Engineer: The target is a WYL domain-containing protein from Paenibacillus: MPRKYIGRQVEIVYLDRHGKVTQRNIEIHQIRNGNIYSTCLFTGGPRTFNEENVLAYRPVRTATRTA
The starting nanobody, numbered sequentially along the chain, is: QVQLVESGGGLVQAGDSLRLSCAASGRTDSTHNMGWFRQALGKEREFVAVIFSIGGSTYYTDSVKGRFTISRDNAKNTVYLQMNSLKPEDTAVYYCARDKGGVLKDLVSDDTYAYWGQGTQVTVSS

This is the structural model for those sequences.
């Protein structure tokens, strides 16, 4: 996961520990030690993802932000 | 409203290759995941492969990794399954499927898919 996506919304496909392959939007807060610390935009709750299990990702295109 | 039609099945010998096609018609969204499932006689339908809407990345069940390749031609609204080094245990009806959309899906589970083809028979003799 590129570090330039910290602070961005990203759509990911993720292989979880139960063998499920999920697809969801997340907001990335930090990438550290192979982990992605995020908020799951569907549930609104915090979620940590292992980078090795992210199968695909794409930034969500949203409205322009002012600084 | 999506219709999926599989083709390319047949009778082949072990070690042969076969390419399945899945043509989509009707209303289609280019942002949907497309998968292949198979059902052998007397068994539950099982996941084979998926091509993700994101970046064209793919995922396979372990028994077909390195032998099967899923691909997509968006201009033709068609998904392919290239099956190499076929084995008798690959004998099944192969189904093409399109997901139902949304988030928090299990893309290896058949209940994540809303649209299904009628299936194409693949028979691999020893």
């Amino acid at each position: 996961m590129p570090r330039k996506y910290i602070g961005r919304q990203v759509e990911i496909v993720y292989l979880d520990r139960h063998g499920k392959v999920t697809q969801r939007n997340i907001e990335i807060h930090q990438i550290r030690n192979g982990n992605i610390y995020s908020t799951c935009l569907f549930t609104g709750g915090p979620r940590t993802f292992n980078e090795e299990n992210v199968l695909a990702y794409r930034p969500v295109r949203t409205a322009t932000r002012t600084a | 409203q999506v219709q999926l039609v599989e083709s390319g099945g047949g009778l082949v010998q072990a070690g042969d290759s076969l390419r399945l096609s899945c043509a989509a018609s009707g209303r289609t969204d280019s942002t949907h995941n497309m998968g292949w499932f198979r059902q052998a006689l007397g068994k539950e339908r099982e996941f084979v492969a998926v091509i993700f809407s994101i970046g064209g990345s793919t995922y396979y069940t372990d028994s077909v990794k390195g032998r099967f390749t899923i691909s997509r031609d968006n201009a033709k609204n068609t998904v392919y399954l290239q099956m190499n080094s076929l084995k008798p245990e690959d004998t099944a009806v192969y189904y093409c499927a399109r997901d139902k959309g949304g988030v928090l899906k299990d893309l290896v589970s058949d209940d994540t898919y809303a649209y299904w083809g009628q299936g194409t028979q693949v028979t691999v003799s020893s």

Analyst: All structures and binding effects discussed here are computed predictions, not measurements.

Engineer: What does V103P do? The binder's V103, in CDR3, rests against the target's F42.

Analyst: It is expected to enhance affinity, so this design becomes the reference. Proline keeps the contact with F42. Its ring restricts the backbone, so it may hold the loop in a shape suited to binding.

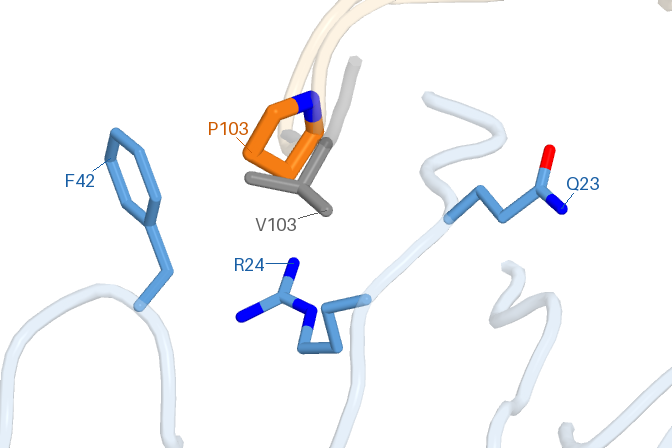
V103P beside target Q23, R24 and F42, with the old side chain gray, the new one orange and target residues blue. Each close-up shows one of several predicted models, with close polar atoms joined by dashes; the discussion ignores those that don't recur across predictions.

Engineer: And P103H, replacing that proline against target F42?

Analyst: That is expected to be a weaker binder. Histidine reaches target R24 as well as F42, but binder I54 loses target V13. The added reach probably doesn't compensate for giving up proline's rigidity.

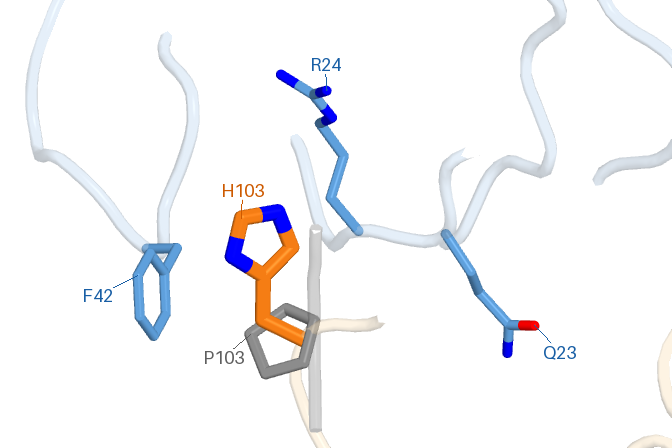
P103H with target Q23, R24 and F42.

Engineer: Take S53N, S57Q and L107I together. In CDR2, S53 hydrogen-bonds to target Q23, and S57 grazes target L55 and A56. In CDR3, L107 lies on target V21 and pairs with its backbone.

Analyst: The combination is expected to reduce affinity. N53 keeps its bond and adds a backbone hydrogen bond with target R58, Q57 meets A56, and I107 adds Q23. However, binder I54 loses target I12 and V13, and binder L104 trades R24 for Q23. Those losses may outweigh the gains, though no single mutation can be blamed.

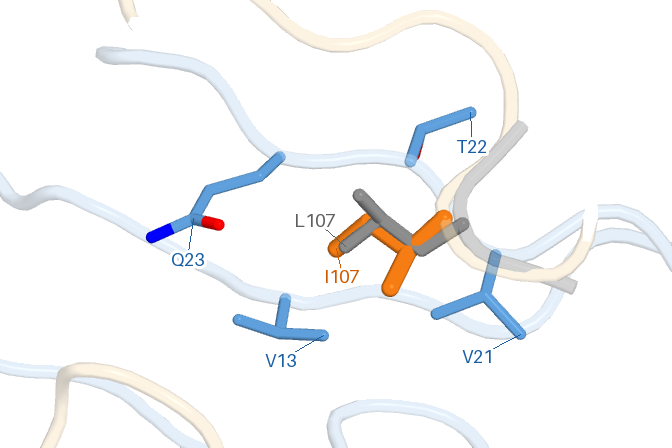
L107I with target V13, V21, T22 and Q23.

Engineer: What about N33E, F52V and S53G? N33, in CDR1, and S53 both hydrogen-bond to target Q23, while F52 covers target V13, V21 and L55.

Analyst: A far weaker binder is expected, with no reliable placement on the target. Shrinking the aromatic ring while altering Q23's partners plausibly removes too much support at once.

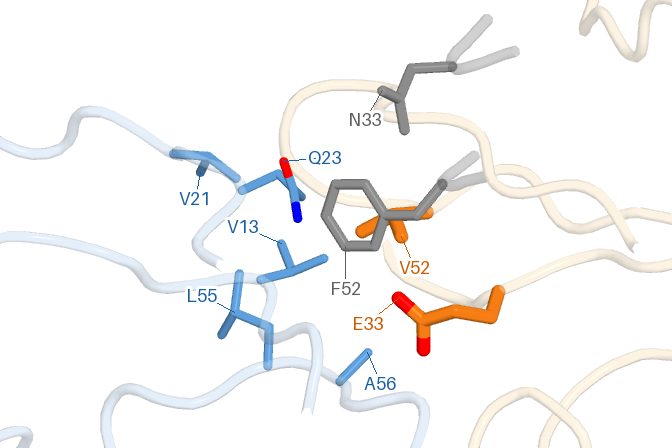
F52V and N33E with target V13, V21, Q23, L55 and A56.

Engineer: How do Y59L, L104I and L107S fare? Y59, in CDR2, spans target L15, V21 and L55. L104 touches target R24 and F42 and pairs with Q23's backbone, and L107 sits on V21.

Analyst: They are expected to reduce affinity sharply. L59 retains only V21, I104 leaves R24 and F42 for Q23, and S107 swaps nonpolar contact for another hydrogen bond to V21's backbone. Binder F52 also loses L55, and S53 loses Q23. Binder D106 gains a salt bridge to target K20, but that seemingly cannot replace so much hydrophobic burial.

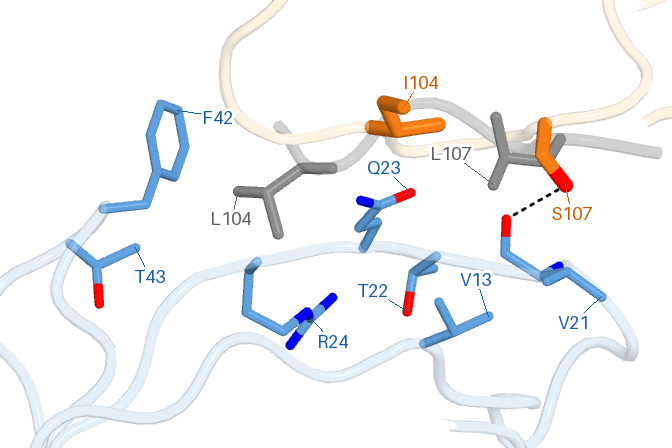
L104I and L107S with target V21, Q23, R24 and F42.

Engineer: Suppose the proline against target F42 becomes glycine, P103G.

Analyst: The expected result is a weaker binder. Glycine only skims F42 and Q23, and the backbone bond to Q23 shifts from binder L104 to K105. Lost packing and a looser loop could both contribute.

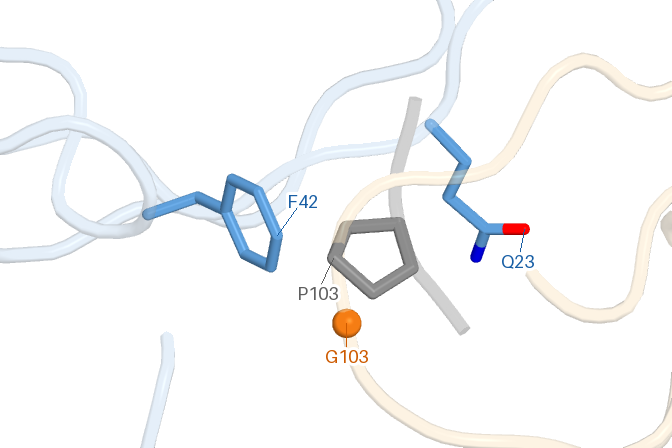
P103G with target Q23 and F42.

Engineer: Consider S53N, I54L and Y59F. S53 bonds to target Q23, I54 nestles among target E11 to V13 and A56 to R58, and Y59 covers L15, V21 and L55.

Analyst: Affinity is expected to stay about the same, and the reference stands. Each replacement keeps its predecessor's contacts. This suggests that Y59's hydroxyl is dispensable and that position 54 accepts a similar aliphatic shape.

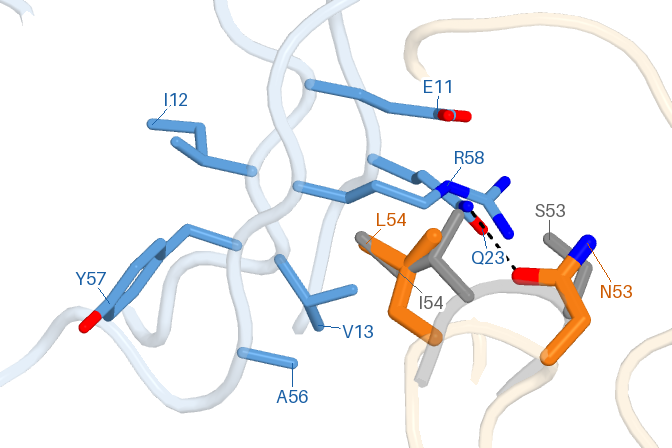
I54L and S53N with target E11, V13, Q23, A56, Y57 and R58.

Engineer: What happens with S57K, L104I and K105R? S57 brushes target L55 and A56, L104 contacts R24, F42 and Q23's backbone, and K105 lightly touches target V21 to Q23.

Analyst: This design is expected to be a stronger binder and becomes the reference. R105 forms a salt bridge with target E11, lies against Q23 and takes over the backbone bond from position 104. I104 keeps R24 and F42. Binder K57 and F52 both settle on A56, although I54 loses I12 and V13. Arginine's long reach to a negative charge is an attractive explanation, but the mutations aren't separated.

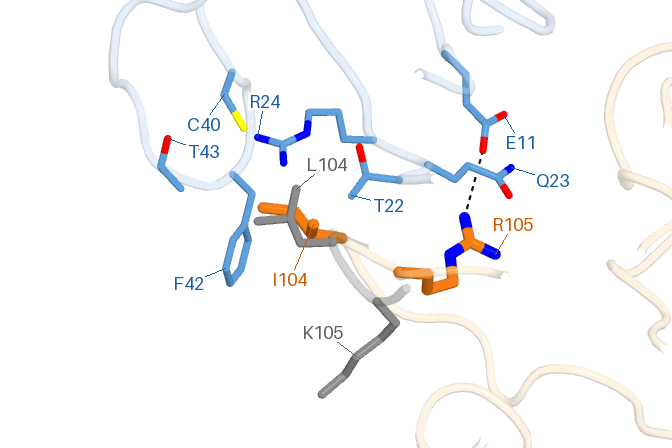
L104I and K105R with target E11, Q23, R24 and F42.

Engineer: And F52Y, Y59W and L107A? F52 now covers target V13, V21, L55 and A56, Y59 covers L15, V21 and L55, and L107 touches V13 and V21.

Analyst: Expect a much weaker binder, for which no dependable bound arrangement emerges. These residues all converge on V21, so enlarging the rings while trimming the leucine may spoil a close hydrophobic fit.

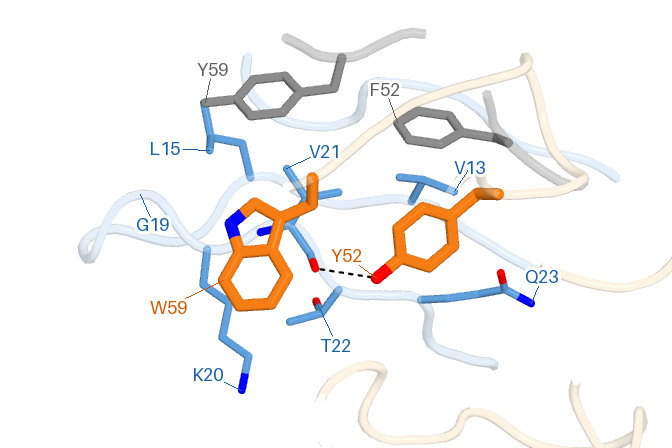
F52Y and Y59W with target V13, L15, V21 and Q23.

Engineer: What about L107I alone? The leucine touches target V13 and V21 and pairs with V21's backbone.

Analyst: It is expected to reduce affinity greatly. Isoleucine keeps V21 and the backbone bond but misses V13. Binder F52 loses A56, Y59 loses L15, and I104 shifts from R24 to Q23. Branching closer to the backbone probably disturbs the surrounding cluster, even though size and hydrophobicity hardly change.

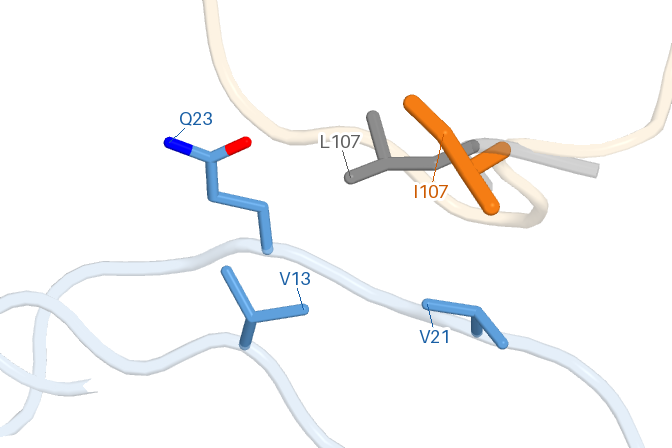
L107I with target V13, V21 and Q23.

Engineer: Take N33D, I54L and P103F. N33 bonds to target Q23, I54 contacts target E11 and A56 to R58, and P103 meets F42.

Analyst: Together they are expected to cut affinity severely, and the model finds no convincing complex. I54L appeared tolerated earlier, so suspicion falls on the new charge beside Q23 or the bulky replacement for proline.

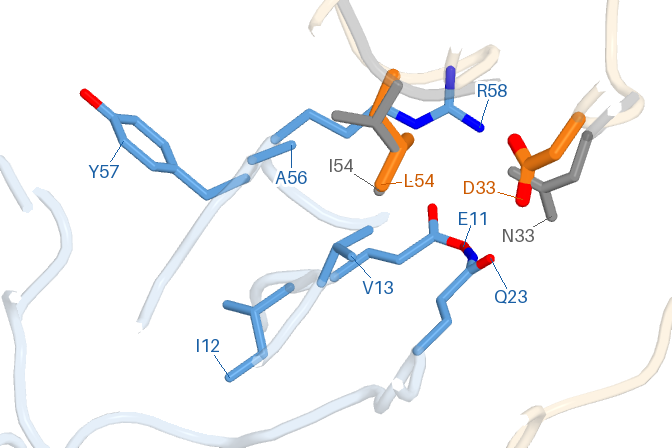
I54L and N33D with target E11, V13, Q23, A56, Y57 and R58.

Engineer: Does G55D matter? The binder's G55, in CDR2, has no consistent contact with the target.

Analyst: Essentially no change in affinity is expected, so it isn't kept. Aspartate only grazes target Y57, and presumably stays mostly in solvent.

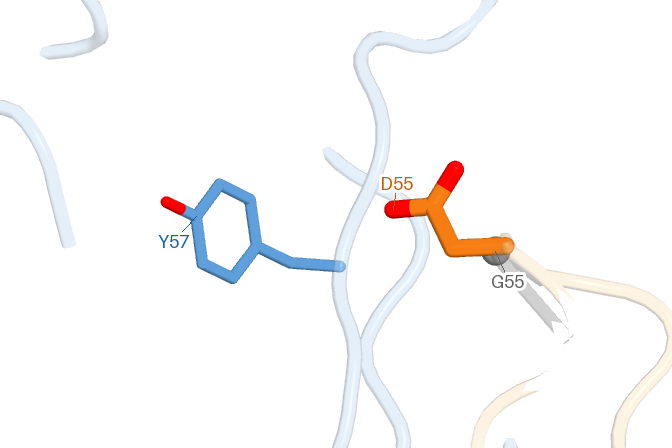
G55D with target Y57.

Engineer: And next door, I54Q? The isoleucine sits against target E11, A56, Y57 and R58.

Analyst: That is expected to be a far weaker binder. Glutamine hydrogen-bonds to E11 and to Y57's backbone, and still touches A56 and R58. Burying an amide means stripping away its water, a cost the new bonds may not repay. Despite its charged neighbours, this spot seems to prefer a nonpolar side chain.

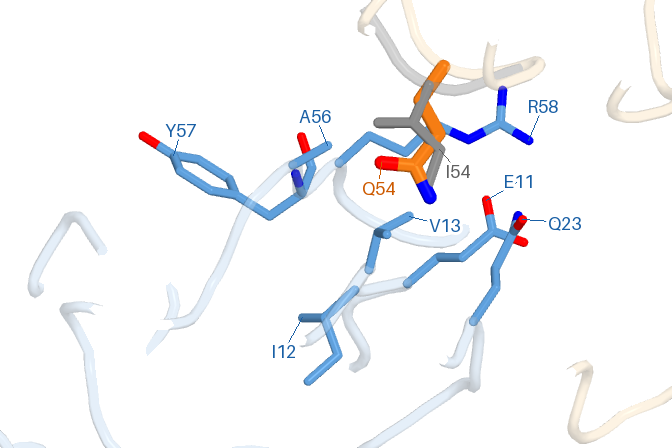
I54Q with target E11, V13, A56, Y57 and R58.

Engineer: What does Y59G do, given that the tyrosine spans target L15, V21 and L55?

Analyst: A large drop in affinity is expected, and the nanobody can't be placed with confidence. Glycine would leave that hydrophobic patch uncovered, so the ring appears to be a main anchor.

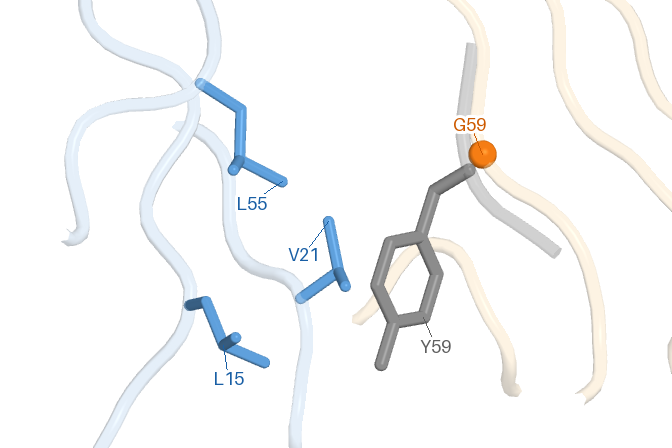
Y59G with target L15, V21 and L55.

Engineer: How about T31G, G101L and V108N? T31 in CDR1 and G101 in CDR3 make no lasting target contact, while V108 leans on target V21.

Analyst: The design is expected to bind about as strongly as the reference, which stays. G31 and L101 remain uninvolved. N108 hydrogen-bonds to the backbone of target G19 and V21 and touches K20 and V21. Binder D106 gains a salt bridge to K20 but loses its own bond to V21, so the changes may cancel.

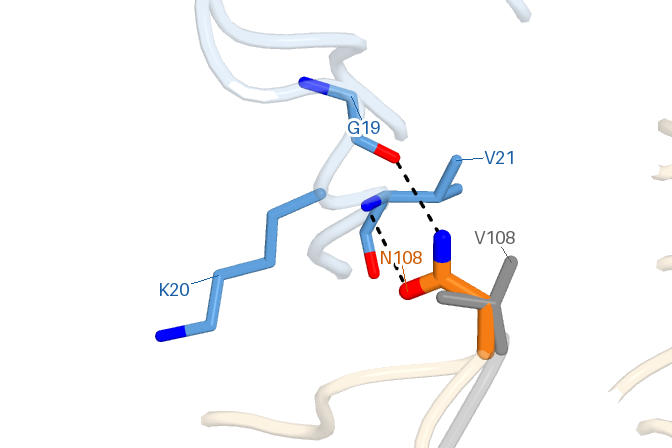
V108N with target G19, K20 and V21.

Engineer: And D106V, V108N and S109D? D106 lies against target K20 and bonds to V21's backbone, V108 touches V21, and S109 has no stable contact.

Analyst: These are expected to enhance affinity, and they are carried forward. N108 again bonds to the backbone of G19 and V21, V106 rests against K20, and D109 makes no steady contact. Valine may suit the nonpolar stem of the lysine while asparagine satisfies the backbone. V108N brought no net gain with its earlier partners, so the combination may matter.

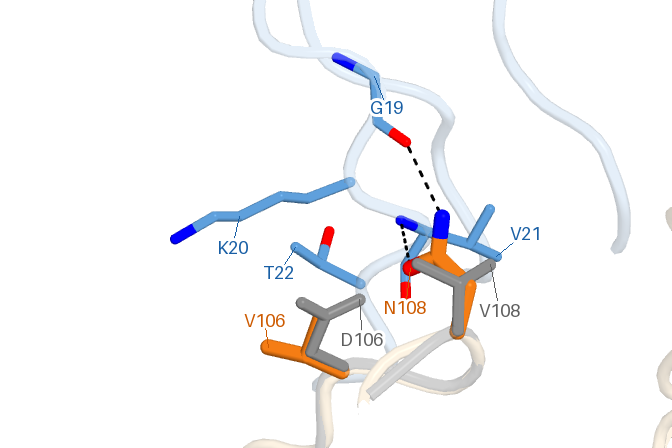
V108N and D106V with target G19, K20, V21 and T22.

Engineer: Which design comes out best overall?

Analyst: That one, carrying S57K, V103P, L104I, K105R, D106V, V108N and S109D. It has a confidently modelled interface and is expected to be a far stronger binder than the start. Its sequence is: QVQLVESGGGLVQAGDSLRLSCAASGRTDSTHNMGWFRQALGKEREFVAVIFSIGGKTYYTDSVKGRFTISRDNAKNTVYLQMNSLKPEDTAVYYCARDKGGPIRVLNDDDTYAYWGQGTQVTVSS

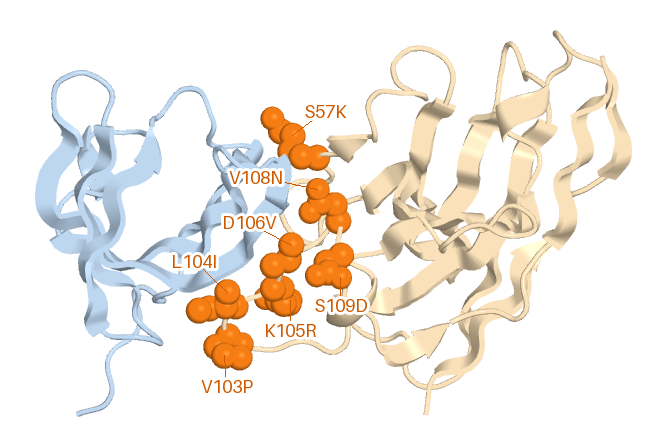
The final complex, with the target pale blue, the binder pale orange and side chains that differ from the start as orange spheres.

Engineer: So what does this target want from a binder?

Analyst: The predictions favor hydrophobic cover over the target's V13, L15, V21, L55 and A56. On the binder, that means phenylalanine at 52, tyrosine or perhaps phenylalanine at 59, and leucine at 107, with an aliphatic residue nearby at 54.

They also favor pairing CDR3 with the target's backbone at V21 and Q23, retaining N33 and S53 as partners for Q23, and placing proline at 103 and an aliphatic residue at 104 against F42. Arginine at 105 reaching target E11, lysine at 57, valine at 106 and asparagine at 108 are favored only as parts of combinations.

Avoid removing the ring at 59, putting isoleucine at 107, making 54 polar, or replacing P103 with glycine or histidine. In these predictions, extra hydrogen bonds don't make up for a poorer hydrophobic fit.